The surface our binder covers is a patch of helices and loops on HPr, a bacterial phosphocarrier protein, where exposed hydrophobic side chains lie among polar and positively charged ones. The binder is an 88-residue helical miniprotein. Every complex we discuss is a computed model, and every outcome is a prediction rather than a measurement.

Here is the target: MVETTVVIKNKVGLHARPASMFVQTAARFQSQVQVLHGDKKANAKSIMGVLKLGAAPGDTLILRAEGEDAENAVNALAELIERKFDEEE

And here is the starting binder: SNEEEAEIGKMADKILLLASGEGLLDEVLKALKKGDKKKAKELLRKTVNDSDGEDKKAKEKYLKNIDKLADFGIKFFKELEEEEKAAQ

In silico complex, binder last:
Amino acid sequence: MVETTVVIKNKVGLHARPASMFVQTAARFQSQVQVLHGDKKANAKSIMGVLKLGAAPGDTLILRAEGEDAENAVNALAELIERKFDEEE
Amino acid sequence: SNEEEAEIGKMADKILLLASGEGLLDEVLKALKKGDKKKAKELLRKTVNDSDGEDKKAKEKYLKNIDKLADFGIKFFKELEEEEKAAQ
């Protein structure tokens, strides 16, 4: 199991477009990825689950992955968050 | 029934993942958020028909339920928007 903590940096948070990019990225990997936001958790490959997390700018998420490519999955998702889902400022 | 709603919800989530793989997710989400049922059904049907990863039985189940899947998705985004306003 690989786990890391990330902070949401884009201006709109995990809204429809960023959530779409997050899910598409997670779906590239075979590992199971769980996203935790406070008391809520979601499958990173579930768009509806991710949207219901209610993650806003400045919020902390925990990414938790299991599988052969778990480290790669977590790193890809963390990088996506770090570059603000390629959003304009 | 609650069991039927849960099943439709699982199918809706999975068909959205298929839409992601086909490059259609943004368009599907936009149609659902607008409540554009005709467009949503069209895009969901295209998603199923274009998918290579699902067997014939799974595709038939999605196609049989396209109307319910569109309704479920539109309701989901309407409720999500209301939750976001209430949180402000």
């Amino acid at each position: 199991m690989v786990e890391t903590t990330v902070v949401i940096k884009n201006k709109v948070g995990l809204h429809a477009r960023p959530a779409s990019m997050f899910v598409q990225t997670a779906a590239r990997f075979q590992s199971q990825v769980q996203v935790l936001h406070g008391d809520k958790k979601a499958n990173a490959k579930s768009i509806m689950g991710v949207l219901k997390l209610g993650a806003a700018p400045g919020d902390t998420l925990i990414l938790r992955a299991e599988g052969e490519d778990a480290e790669n999955a977590v790193n890809a998702l963390a990088e996506l968050i770090e570059r603000k889902f390629d959003e304009e400022e | 029934s609650n069991e039927e709603e849960a099943e439709i919800g699982k199918m809706a989530d999975k068909i959205l993942l298929l839409a992601s793989g086909e490059g259609l997710l943004d368009e599907v989400l936009k149609a659902l958020k607008k409540g554009d049922k005709k467009k949503a059904k069209e895009l969901l049907r295209k998603t199923v028909n274009d998918s290579d990863g699902e067997d014939k039985k799974a595709k038939e189940k999605y196609l049989k339920n396209i109307d319910k899947l569109a309704d479920f998705g539109i309701k989901f985004f309407k409720e999500l928007e209301e939750e976001e306003k209430a949180a402000q």

At the outset, the binder's first helix sets Asp13 against target Ser46, and Leu16 against target Ile47 and Met48. Its fourth helix covers target Met48 and Leu51 with phenylalanines. Salt bridges join binder Asp26 to target Arg17, and binder Glu83 to target Lys52. Each round makes replacements in the best binder so far, the incumbent.

## Round 1

We begin with Asp13Glu/Glu84Arg, and predicted target engagement improves. Binder Glu13 keeps the hydrogen bonds to target Ser46 and the backbone of Ile47 and Met48, and its longer side chain also rests against Met48. In the binder's fourth helix, Arg84 finds no steady partner, whereas Glu84 grazed target His15. We cannot yet divide the credit, and both replacements go forward.

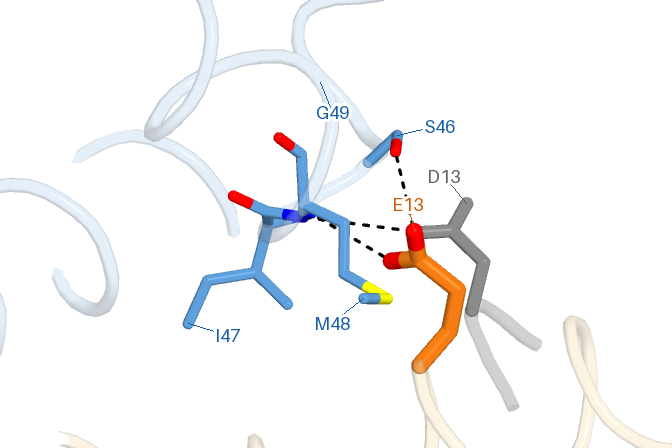
Asp13Glu beside target Ser46, Ile47 and Met48, with the old side chain gray, the new one orange and target residues blue. These views use one predicted model apiece and draw its polar contacts as dashes; a bond that most other predictions lack is treated as absent in the text.

## Round 2

For Ser20Ala/Gly21Asp/Glu81Ala, the predicted strength of binding grows. The binder's first helix trades one hydrogen bond for another: position 20 gives up its bond to the target's own Ser20, while Asp21 gains one to target Gln24. Binder position 81 has no steady contact either way. The new bond plausibly helps, and all three replacements enter the incumbent.

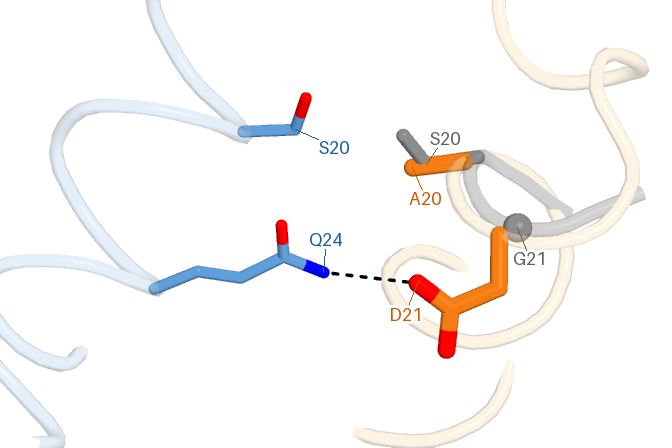
Ser20Ala/Gly21Asp beside target Ser20 and Gln24.

## Round 3

The Glu13Asp variant is one to drop, since it is predicted to bind worse. This reversal isolates binder position 13. Aspartate makes the same hydrogen bonds but no longer leans on target Met48, and packing shifts elsewhere. Glutamate's extra methylene probably lets those bonds form with the binder better seated.

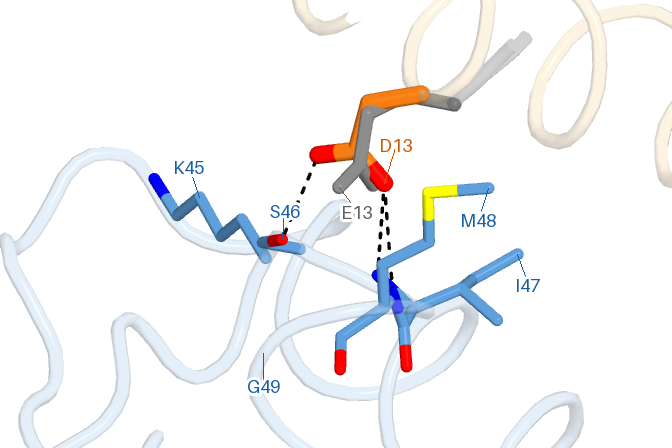
Glu13Asp beside target Ser46, Ile47 and Met48.

## Round 4

Phe76Tyr on the target is a probable wash in the model. Either ring, on the binder's fourth helix, lies against target Met48 and Lys52, and tyrosine adds a hydrogen bond to the Met48 backbone. That bond may only repay the cost of taking the hydroxyl out of water. We keep Phe76.

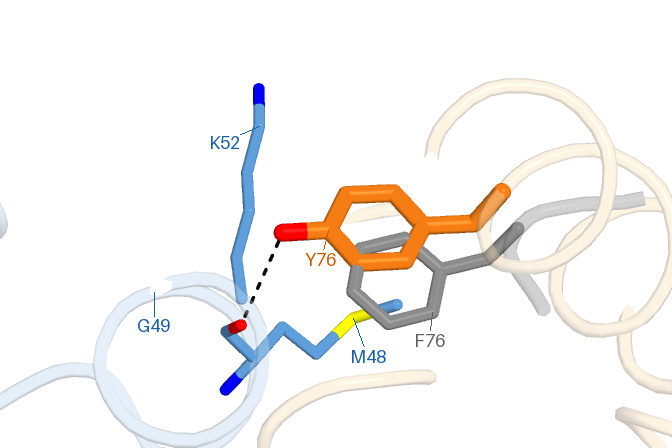
Phe76Tyr beside target Met48, Gly49 and Lys52.

## Round 5

With Glu3Lys/Arg84Gln, predicted engagement is reduced relative to the incumbent. Binder position 3 makes no steady contact in either form. The incumbent's Arg84 brushes the target from Leu51 to Gly54, and glutamine loses that touch. This may matter, though so may the altered charges, and neither replacement stays.

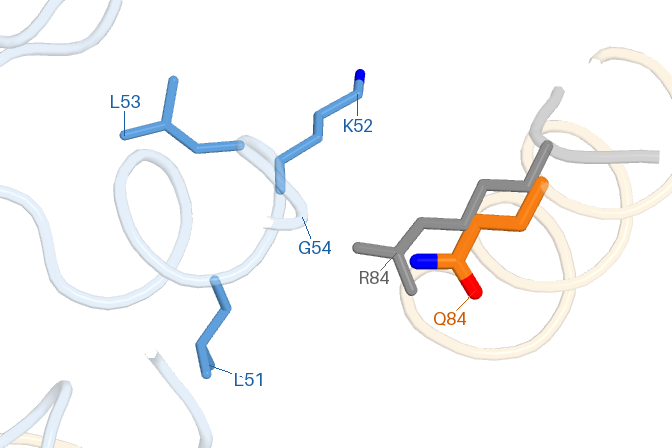
Arg84Gln beside target Leu51 through Gly54.

## Round 6

For Ala12Arg/Phe76Val, computed binding strength shrinks sharply. Binder Arg12 presses on target Met48, which alanine only grazed. Val76 still reaches target Met48 and Lys52, but binder Phe72 loses its hold on Met48. A bulky charge beside this hydrophobic spot and the loss of a ring over it could both be costly.

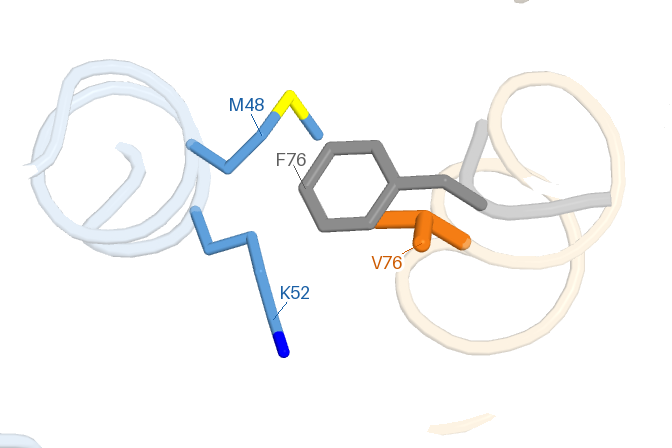
Phe76Val beside target Met48 and Lys52.

## Round 7

Ala12Met/Asp26Leu is a variant we drop, with weaker binding predicted. Binder Met12 meets target Met48, and Leu26, in the second helix, meets target Ala16 and Arg17, where the old residues made only light contact. But the binder shifts, and its Glu13 loses the bond to the target's Ile47 backbone. The added packing may come at that anchor's expense.

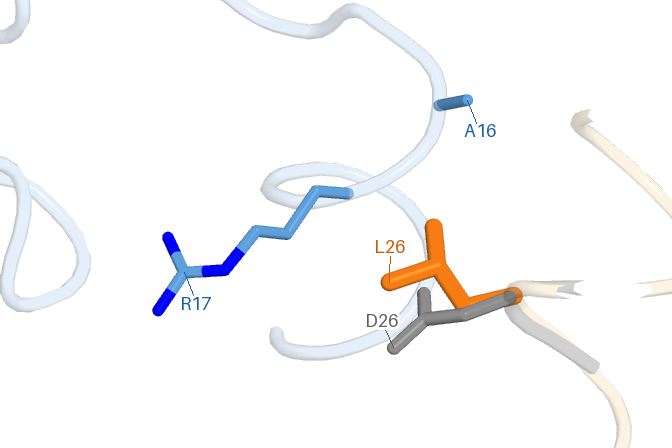
Asp26Leu beside target Ala16 and Arg17, with the old binder laid onto the new pose.

## Round 8

Leu16Ile/Asp21Ser comes out of the model as a probable impairment. Binder Ile16, branched closer to its backbone than leucine, keeps target Ile47 but loses Met48. The short Ser21 gives up the hydrogen bond to target Gln24. Either loss could explain the result, and the incumbent stands.

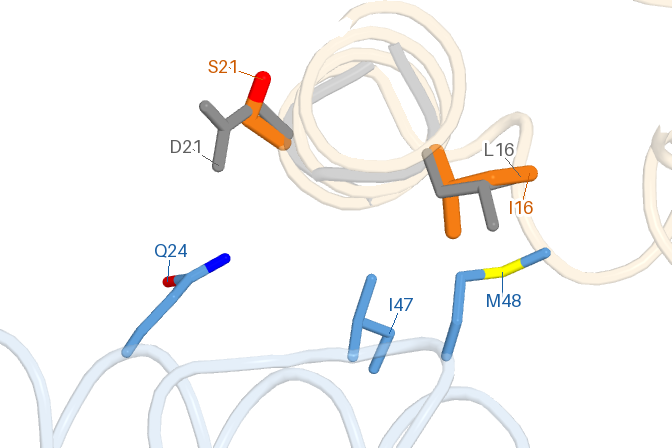
Leu16Ile/Asp21Ser beside target Gln24, Ile47 and Met48.

## Round 9

The effect of Asp21Gln/Glu83Gln is a large reduction in predicted engagement. Binder Gln21 merely brushes target Gln24, without the hydrogen bond. Binder position 83, by now only lightly touching target Lys52, stays near it and target Lys40 but is no longer charged. Removing acids from a binder that faces lysines may compound the lost bond.

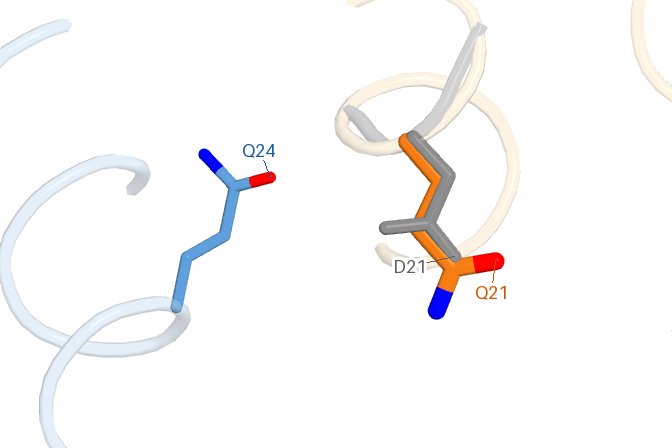
Asp21Gln beside target Gln24, with the old binder laid onto the new pose.

## Round 10

For Glu13Asp/Asp21Gly/Lys61Leu, the expected strength of binding shrinks. Binder Asp13 keeps its hydrogen bonds and, this time, contact with target Met48. Gly21 loses the bond to target Gln24, and binder position 61 stays off the interface. Glu13Asp has already lost ground alone, so we cannot say what the others add.

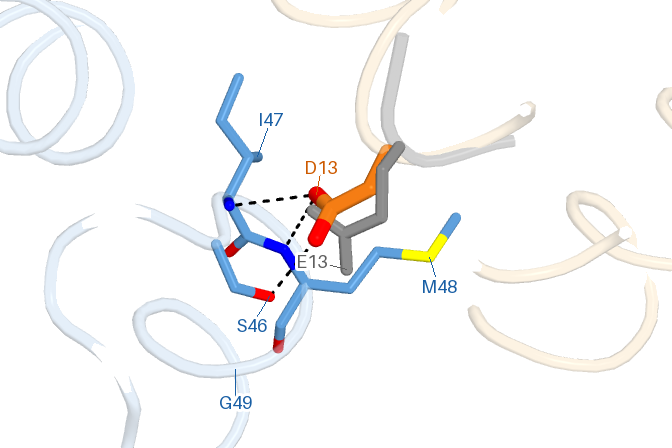
Glu13Asp beside target Ser46, Ile47 and Met48.

## Round 11

We drop Leu17Arg, which is modelled to bind worse. In the binder's first helix, Leu17 nestles against target Val23 and Ile47. Arginine only skims Ile47, and binder Glu13 loses its packing against target Met48. This hydrophobic patch appears poorly suited to a long, charged side chain.

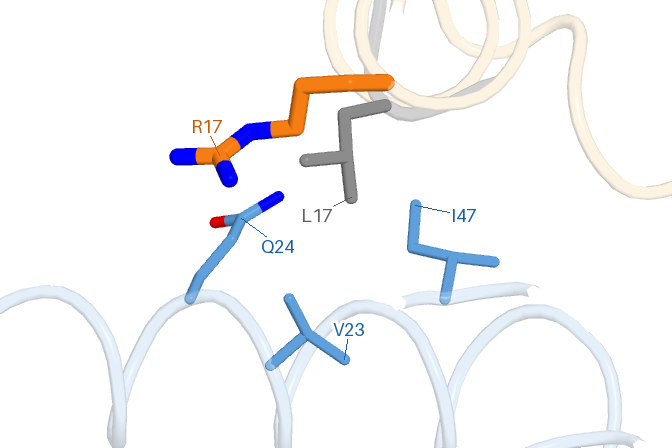
Leu17Arg beside target Val23, Gln24 and Ile47.

## Round 12

Asp26Met is a probable impairment to predicted binding. Methionine lies against target Ala16 and Arg17, where aspartate only grazed Ala16, yet binder Leu25 and Leu29 lose target Ala16 and Leu51, respectively. An acid near target Arg17 may be useful even without a steady salt bridge, or methionine may unsettle its neighbours.

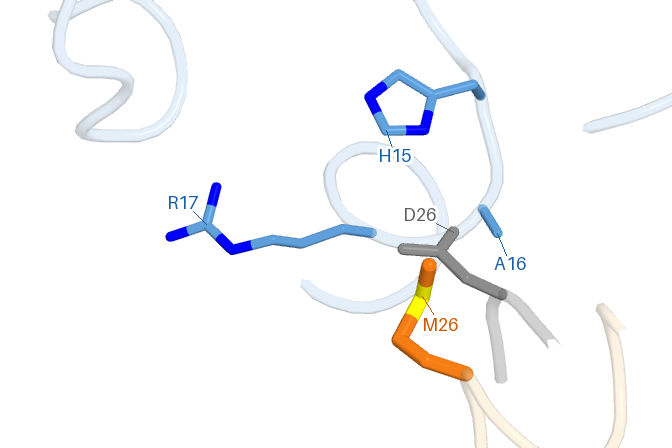
Asp26Met beside target His15, Ala16 and Arg17.

## Round 13

With Asp26Glu/Gly53Lys/Arg84Lys, predicted engagement is comparable to the incumbent's. Binder Glu26 sits more firmly on target Ala16, while Lys53, in a binder loop, has no steady partner, and Lys84 loses arginine's light contacts. Positions 26 and 84 both keep their charge, which may explain the tolerance. The incumbent stays.

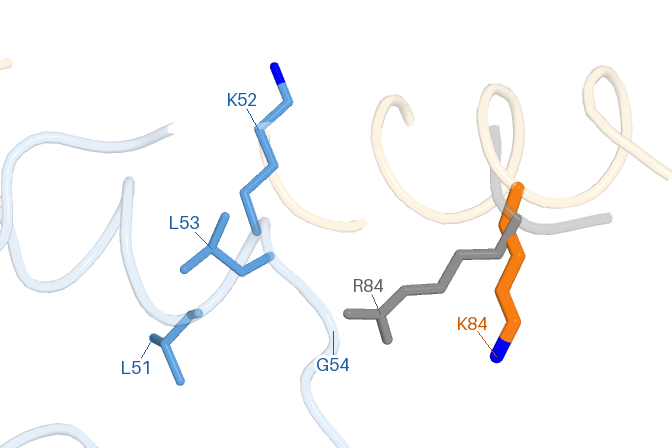
Arg84Lys beside target Leu51 through Gly54.

## Round 14

For Leu16Arg/Leu17Val/Arg84Pro, predicted binding strength falls steeply. The model cannot place this binder reliably, so we have no new contacts to read. The binder's two leucines had covered target Val23, Ile47 and Met48. A charge there, a shorter side chain and a helix-disrupting proline are all plausible causes.

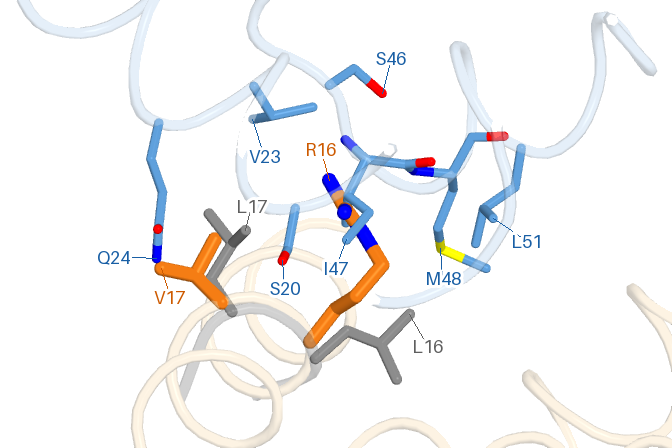
Leu16Arg/Leu17Val near target Val23, Ile47 and Met48, with the variant laid onto the earlier design's pose.

## Round 15

Ala12Leu/Asp21Gly/Arg84Gln is dropped, as it is expected to bind worse. Binder Leu12 gains packing against target Met48, but Gly21 loses the bond to target Gln24, and Gln84 lets go of the target stretch around Lys52. Any benefit from the extra hydrophobic contact seems too small to compensate.

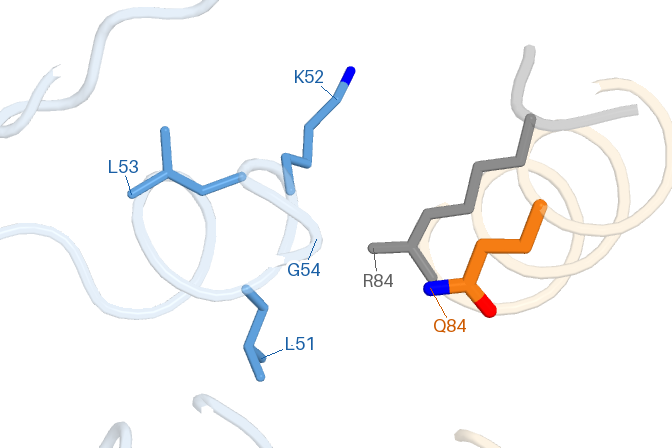
Arg84Gln beside target Leu51 through Gly54.

## Round 16

Glu13Asp/Glu83Lys/Arg84Val on the target is computed to be a probable impairment. Binder Asp13 loses packing against target Met48, Val84 loses arginine's glancing contacts, and Lys83 brings a positive charge close to target Lys52. Repulsion is a reasonable suspect, though Glu13Asp alone was enough to set the design back.

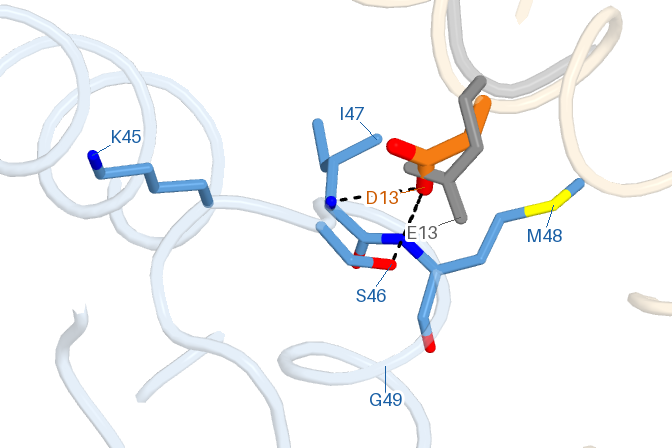
Glu13Asp beside target Lys45 through Gly49.

## Round 17

Under Ala12Met/Asp26His/Phe77Met, predicted engagement is reduced. Binder Met12, like alanine, only grazes target Met48, and His26 brushes target Ala16 and Arg17 without offering a negative charge. Met77 loses phenylalanine's light touch on target Leu51. Contacts also rearrange elsewhere, with binder Leu17 leaving target Ile47, so no single cause stands out.

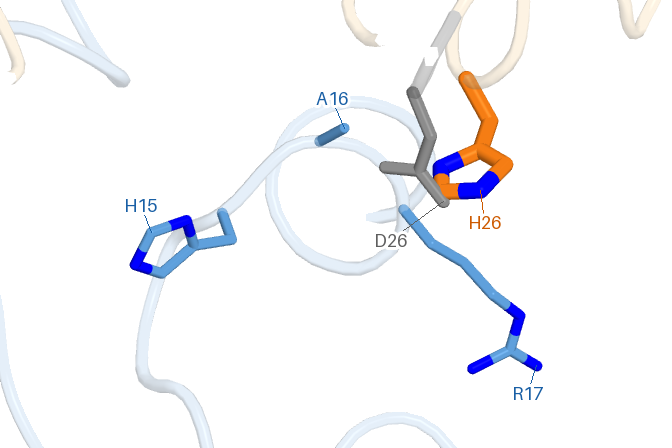
Asp26His beside target His15, Ala16 and Arg17.

## Round 18

For Leu80Val, the predicted strength of binding grows. Valine, in the binder's fourth helix, keeps leucine's contact with target Lys52, and nearby binder Phe77 now settles onto target Leu51. The smaller side chain may let the helix fit more snugly, though that Phe77 contact also appears in losing variants. We carry Val80 forward.

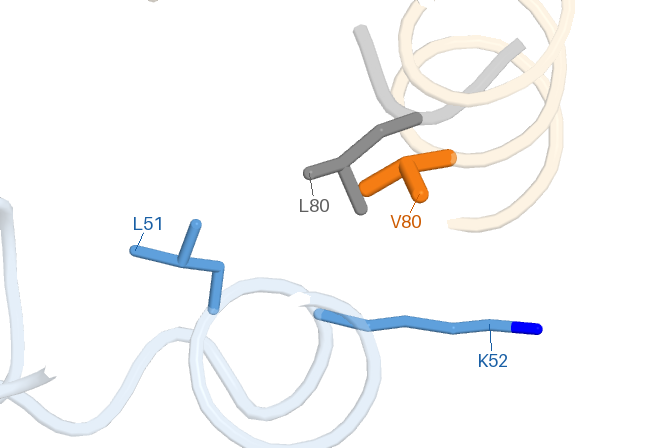
Leu80Val beside target Leu51 and Lys52.

## What this target wants

The best design carries Asp13Glu/Ser20Ala/Gly21Asp/Leu80Val/Glu81Ala/Glu84Arg and is predicted to bind far better than the start.

Here is its sequence: SNEEEAEIGKMAEKILLLAADEGLLDEVLKALKKGDKKKAKELLRKTVNDSDGEDKKAKEKYLKNIDKLADFGIKFFKEVAEERKAAQ

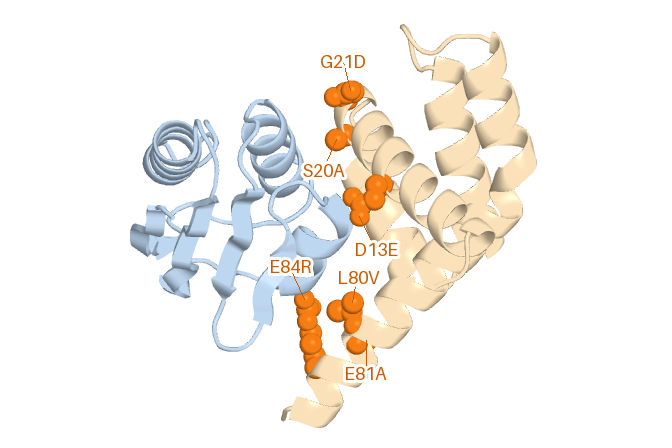
The whole final complex, with the target pale blue, the binder pale orange and side chains that differ from the start as orange spheres.

The predictions favor a hydrophobic centre. Binder Leu16 and Leu17 cover target Val23, Ile47 and Met48, while Leu25 and Leu29 meet target Ala16. Binder Phe72, Phe76 and Phe77 cover target Met48, Leu51 and Lys52, with tyrosine tolerated at 76 and valine preferred to leucine at 80.

Around that centre, they favor acids on the binder. The clearest case is glutamate at 13, bonding to target Ser46 and the backbone just beyond it. Combined replacements also support Asp21 facing target Gln24 and Glu83 pairing with target Lys52, and an acid seems best at binder position 26. Binder Arg84 ends up bonded to the target's Lys52 backbone but near the like charge of Lys40, so its own worth is uncertain.

They argue against positive charge in the hydrophobic centre or at binder position 83, and against giving up those acids. Enlarging binder Ala12 never pays, though it is only tried alongside other replacements. On this surface, an added contact is no guarantee of better predicted binding.